Fitting a minibinder to a histidine phosphatase family protein

A surface that mixes exposed hydrocarbon with charged side chains poses two problems at once. A binder has to cover the nonpolar parts closely, and it has to do so without stranding a polar group or pressing like charges together. The site considered here, on a histidine phosphatase family protein from Betaproteobacteria, is such a surface, with alanines and leucines lying among glutamines, several acidic residues and an arginine. All structures and binding effects described here are computed, not measured.

The target sequence is: MAKQKRILLVRHGETDWNRTERIQGMEDIPLNALGLAQAEAVAIEIAKWVRGDAALVCSDLVRTRETAKPIIETTGLAVRYDARLRERHFGVLQGKTYTEWREMDAEGARRHAEGDQDYGPEGGETAREFYLRCVNAITDLAIACDEPTLLIVTHGGVVSSMYRHSQGIGAMGARTWSVPNCSISEWRFDGANFYCDRIGDDTFLQEALDEVDAK

The starting minibinder, 69 residues long, is: MTEREYLEQQYRESLEIAAEYLRKHQERRRRGRSKDNRKAARYYFKMHRQRSALARYFARKLARLAAAE

The binder meets the site mainly through its second helix. Its Q50, R51, L54 and F58 lie along the target's helical stretch around A33 and L34, while K46, R49, R56, Y57 and R64 engage target residues between D202 and D213. From the first helix, I17 reaches the target's R19. Each variant makes one change to the running best, which is at first the starting design.

The R51Y variant is predicted to bind more strongly. Arginine at this second-helix position forms a salt bridge with the target's E14 and rests against L34, but it also brings its positive charge close to the target's R19. Tyrosine hydrogen bonds to E14 and lies against E14, R19 and L34. The likely advantage is that it keeps a polar link to the glutamate while turning a repulsive neighbor into a packing partner. R51Y is carried forward.

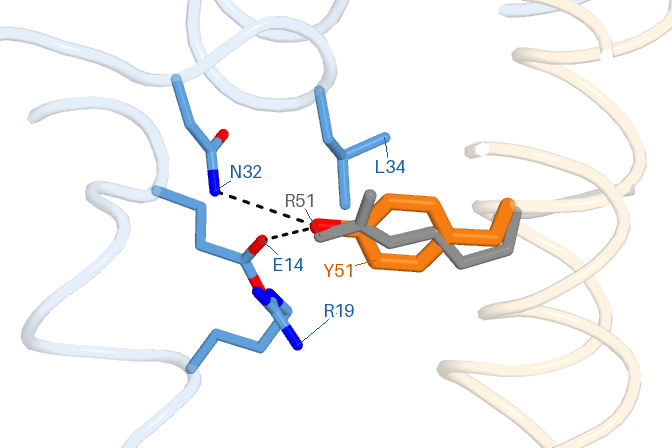
R51Y beside target residues E14, R19, N32 and L34, with the old side chain in gray, the new one in orange and the target's residues in blue. Throughout, dashed lines are the polar contacts of just the one model drawn; a bond that most other predictions lack is treated as absent in the text.

The A53S variant is expected to hold the target about as tightly as the running best. Alanine, in the second helix, only grazes the target's Q206, L209 and D210, and serine adds hydrogen bonds to Q206 and D210. Such bonds may do little more than replace those the same groups make with water. The alanine stays.

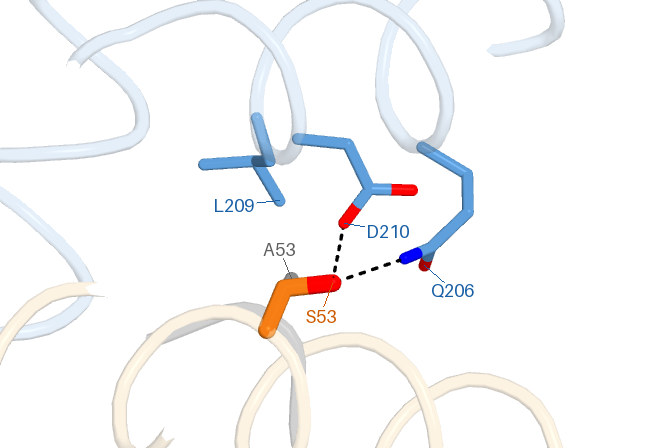
A53S with target residues Q206, L209 and D210.

Per the model, K61E probably lowers affinity for the target. The lysine, late in the second helix, has no lasting contact in this design. Glutamate touches the target's A214, but the binder's R64 loses its salt bridge with the target's D213. A negative charge may be unwelcome near that aspartate, or may draw R64 away from it. The change is dropped.

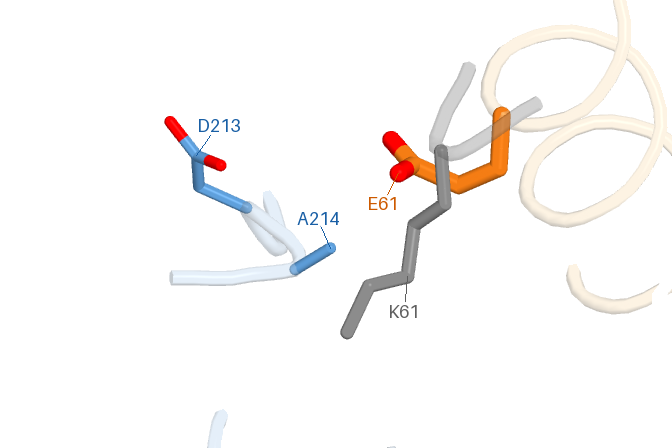
K61E with target residues D213 and A214.

Y21F should leave the binder sticking to the target just as before. This first-helix tyrosine brushes the target's R19, and phenylalanine, which lacks the hydroxyl, settles against it more fully. The closer contact brings no predicted gain, so the tyrosine is retained.

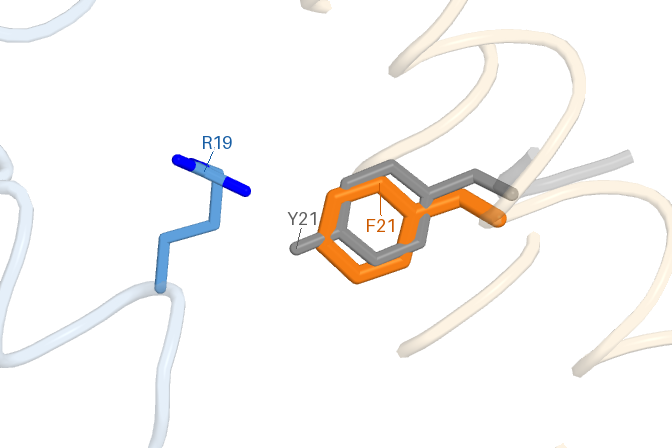
Y21F with target residue R19.

According to the structural model, L54F decreases binding to the target. Leucine, in the middle of the binding helix, sits against the target's A33 and L34. Phenylalanine instead meets L34, A37, Q38 and L209, and the whole binder shifts. The binder's Y6 and Q10 now reach A33, and its E13 forms a salt bridge with R19. In exchange, I17 leaves R19, Q50 leaves L34, and R49 loses its backbone hydrogen bond to Q206. The ring seems too bulky for the original fit, and the new contacts do not appear to compensate. Leucine stays.

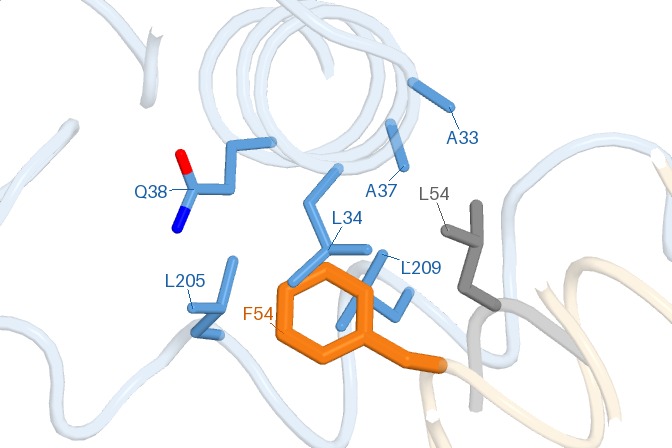
L54F with target residues A33, L34, A37, Q38, L205 and L209.

The Y21W variant probably binds as strongly as the running best. Despite its larger ring system, tryptophan only skims the target's R19, as tyrosine does. With three aromatic residues performing alike, position 21 looks peripheral to the interface, and it remains tyrosine.

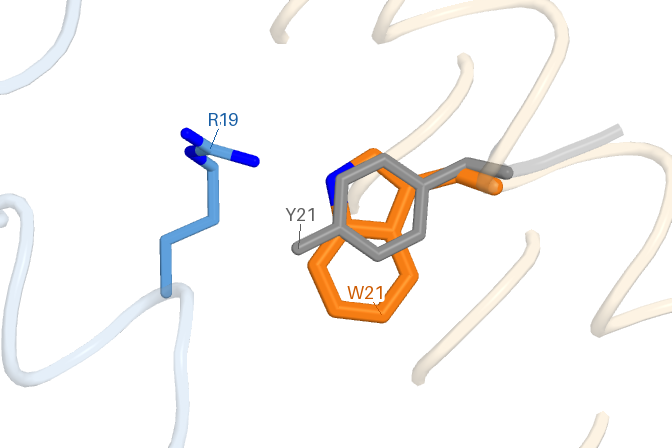
Y21W with target residue R19.

The I17A variant is predicted to bind the target less tightly than the running best. Isoleucine extends from the first helix to lie against the target's R19, whereas alanine hardly reaches it. An arginine offers a hydrocarbon stem and a flat face as well as a charge, and covering some of that surface appears to be worthwhile. Isoleucine is kept.

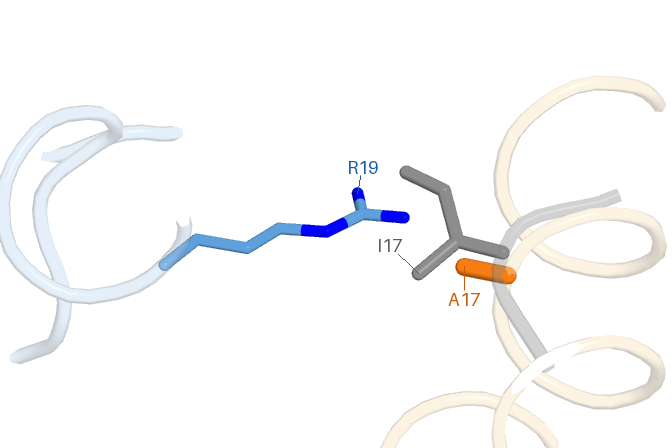
I17A with target residue R19.

In the model, A53D sharply lowers affinity for the target. Where alanine makes only light contact, aspartate puts a negative charge close to the target's D210. The binder's R49 loses its backbone hydrogen bond to Q206, and its R60 gives up a hydrogen bond to the backbone of the target's V212, coming to rest against D213. Since neutral serine is tolerated here, charge repulsion is a likelier cause than polarity alone. The change is not kept.

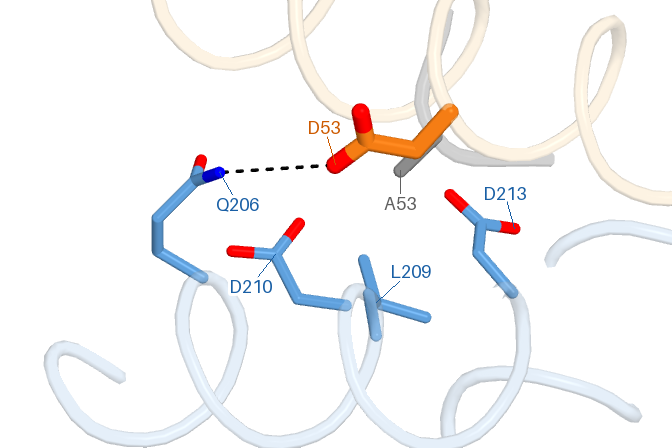
A53D with target residues Q206, L209, D210 and D213.

Put simply, Y57L is expected to make the binder stick to the target more tightly. In the running best, this second-helix tyrosine contacts the target's V212. Leucine nestles against both V212 and D213, and the binder's K61, one helical turn along, gains a salt bridge with D213. The smaller aliphatic side chain may let this target loop sit more comfortably against the helix. Y57L joins R51Y in the running best.

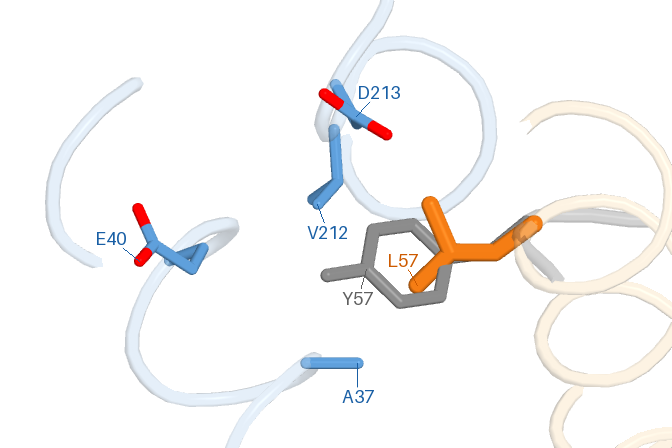
Y57L with target residues A37, E40, V212 and D213.

According to the structural model, R56A leaves binding essentially unaffected. Arginine reaches from the second helix to form a salt bridge with the target's D210, and alanine has no steady contact at all. An exposed ion pair can be worth little once the costs of shedding water and restraining a long side chain are paid, which may be the case here. With nothing gained, R56 stays.

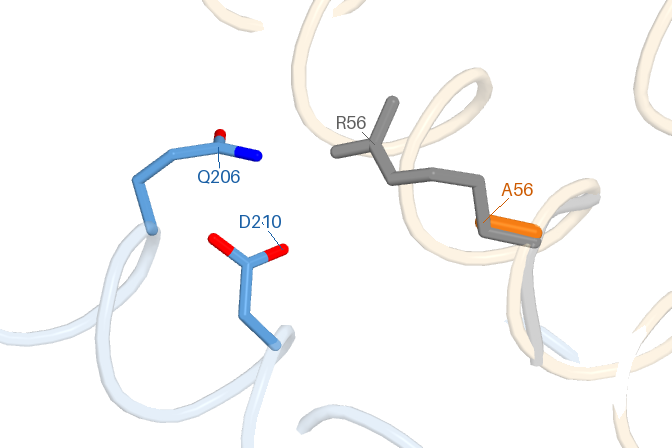
R56A with target residues Q206 and D210.

The L57I variant probably binds as strongly as the running best. Isoleucine keeps leucine's contact with the target's V212 but not the one with D213. Nearby, the binder's R60 gains a hydrogen bond to the backbone of D213 and a contact with A214, and R64 bonds to the backbone of the target's K215. These gains may offset the loss, and either aliphatic shape seems to suit the position. Leucine is retained.

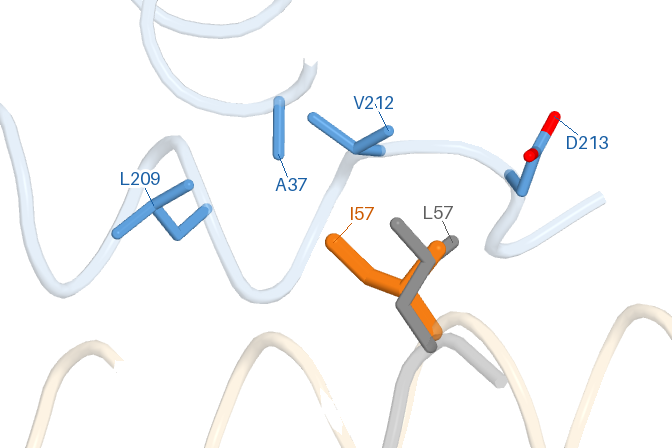
L57I with target residues A37, L209, V212 and D213.

The Y51F variant is expected to bind the target less tightly than the running best. Phenylalanine still lies against the target's R19 and L34, but the hydrogen bond and the packing with E14 are both gone. The two side chains differ only by a hydroxyl, so this comparison points to that group as a real part of tyrosine's contribution. Tyrosine stays.

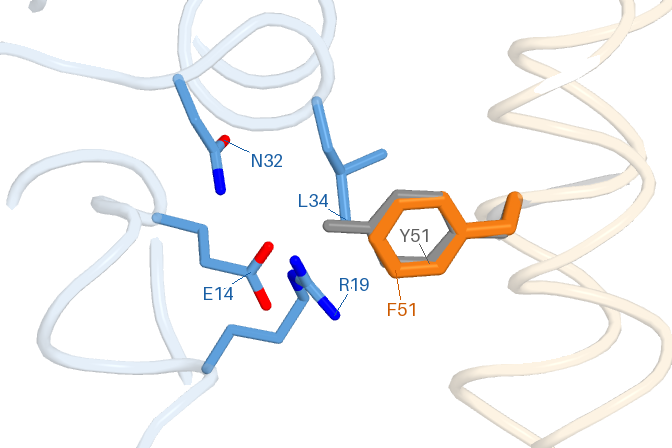
Y51F with target residues E14, R19, N32 and L34.

Per the model, Y51M greatly reduces affinity for the target. Tyrosine ties together the target's E14, R19 and L34, but with methionine the binder cannot be placed reliably, so there are no new contacts to interpret. One possible reading is that arginine offers a hydrogen bond donor, phenylalanine a flat ring and tyrosine both, while methionine offers neither. The change is discarded.

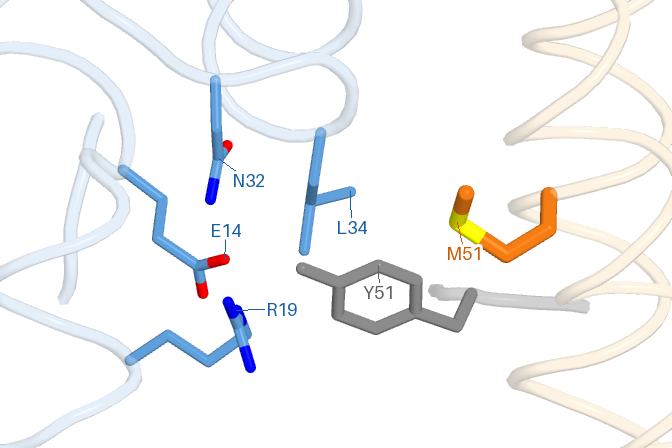
Y51M with target residues E14, R19, N32 and L34.

R49K should leave the binder sticking to the target much as before. Arginine at this second-helix position rests against the target's Q206 and also makes a backbone hydrogen bond to it. Lysine loses the packing but keeps the bond, which suggests that the packing adds little. The running best keeps R49.

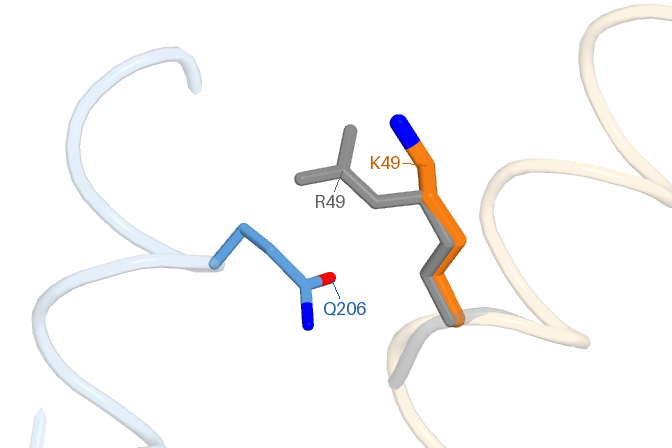
R49K with target residue Q206.

According to the structural model, L54F, now made in the design carrying Y51 and L57, decreases binding by a large margin. Phenylalanine keeps leucine's contacts with the target's A33 and L34 and adds A37, and the binder's K61 reaches A214. However, Q50 again comes away from L34, Y51 loses contact with R19, and R64 loses its hydrogen bond to the backbone of D213. In both backgrounds, the extra bulk seems to disturb contacts elsewhere along the helix. Leucine again stays.

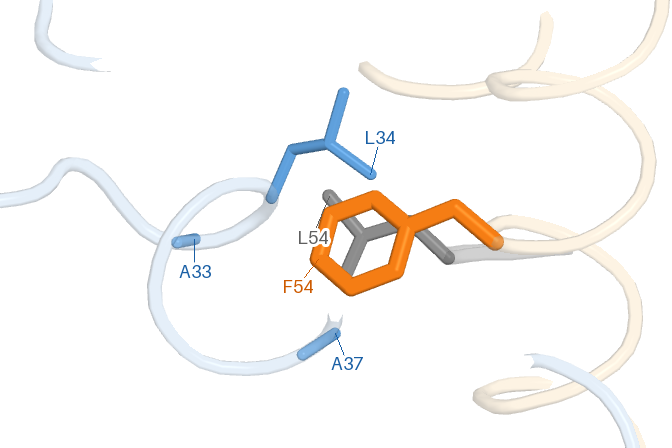
L54F with target residues A33, L34 and A37.

The R49D variant probably binds as strongly as the running best. Like lysine, aspartate gives up the packing against the target's Q206 and preserves the backbone hydrogen bond. Even reversing the charge has no clear effect, as one might expect if the useful contact does not depend on the side chain. The change is not carried forward.

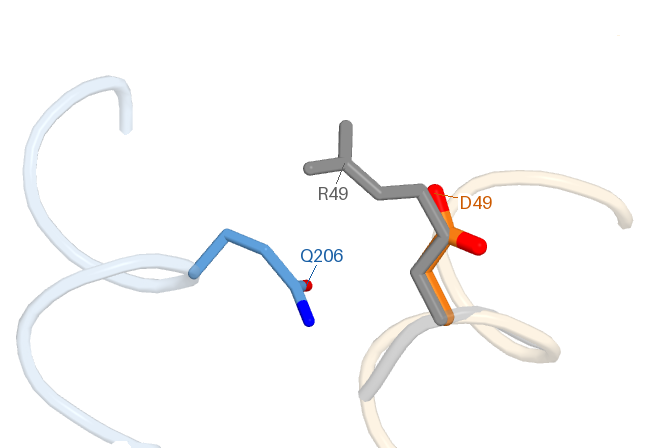
R49D with target residue Q206.

The best design overall carries R51Y and Y57L. It is predicted to bind far more strongly than the starting design, and its interface is modelled with confidence.

Its sequence is: MTEREYLEQQYRESLEIAAEYLRKHQERRRRGRSKDNRKAARYYFKMHRQYSALARLFARKLARLAAAE

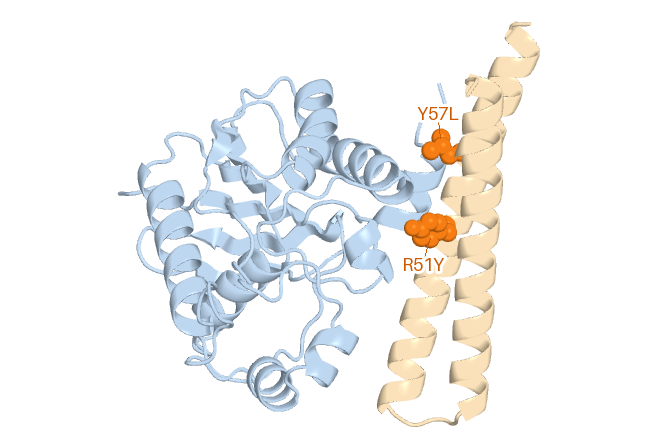
The whole final complex, with the target in pale blue, the binder in pale orange and the side chains that differ from the start as orange spheres.

For this target, the predictions favor an interface carried by binder positions 51, 54 and 57, with support from position 17. Position 51 does best with tyrosine, whose ring lies against the target's R19 and L34 while its hydroxyl serves E14. Position 54 prefers leucine over the target's A33 and L34, position 57 suits leucine or isoleucine against V212, and position 17 benefits from a side chain large enough to cover R19, such as isoleucine. The binder's Q50, F58, K46, R60 and R64 also make contacts, but their individual worth is untested.

The predictions also favor a small, neutral residue at position 53 and lysine over glutamate at 61, while positions 21, 49 and 56 tolerate the changes tried. They argue against acidic side chains near the target's D210 and D213, a bulky ring at 54, and any loss of the hydroxyl or ring at 51. An added contact is most promising when it leaves the neighboring ones intact.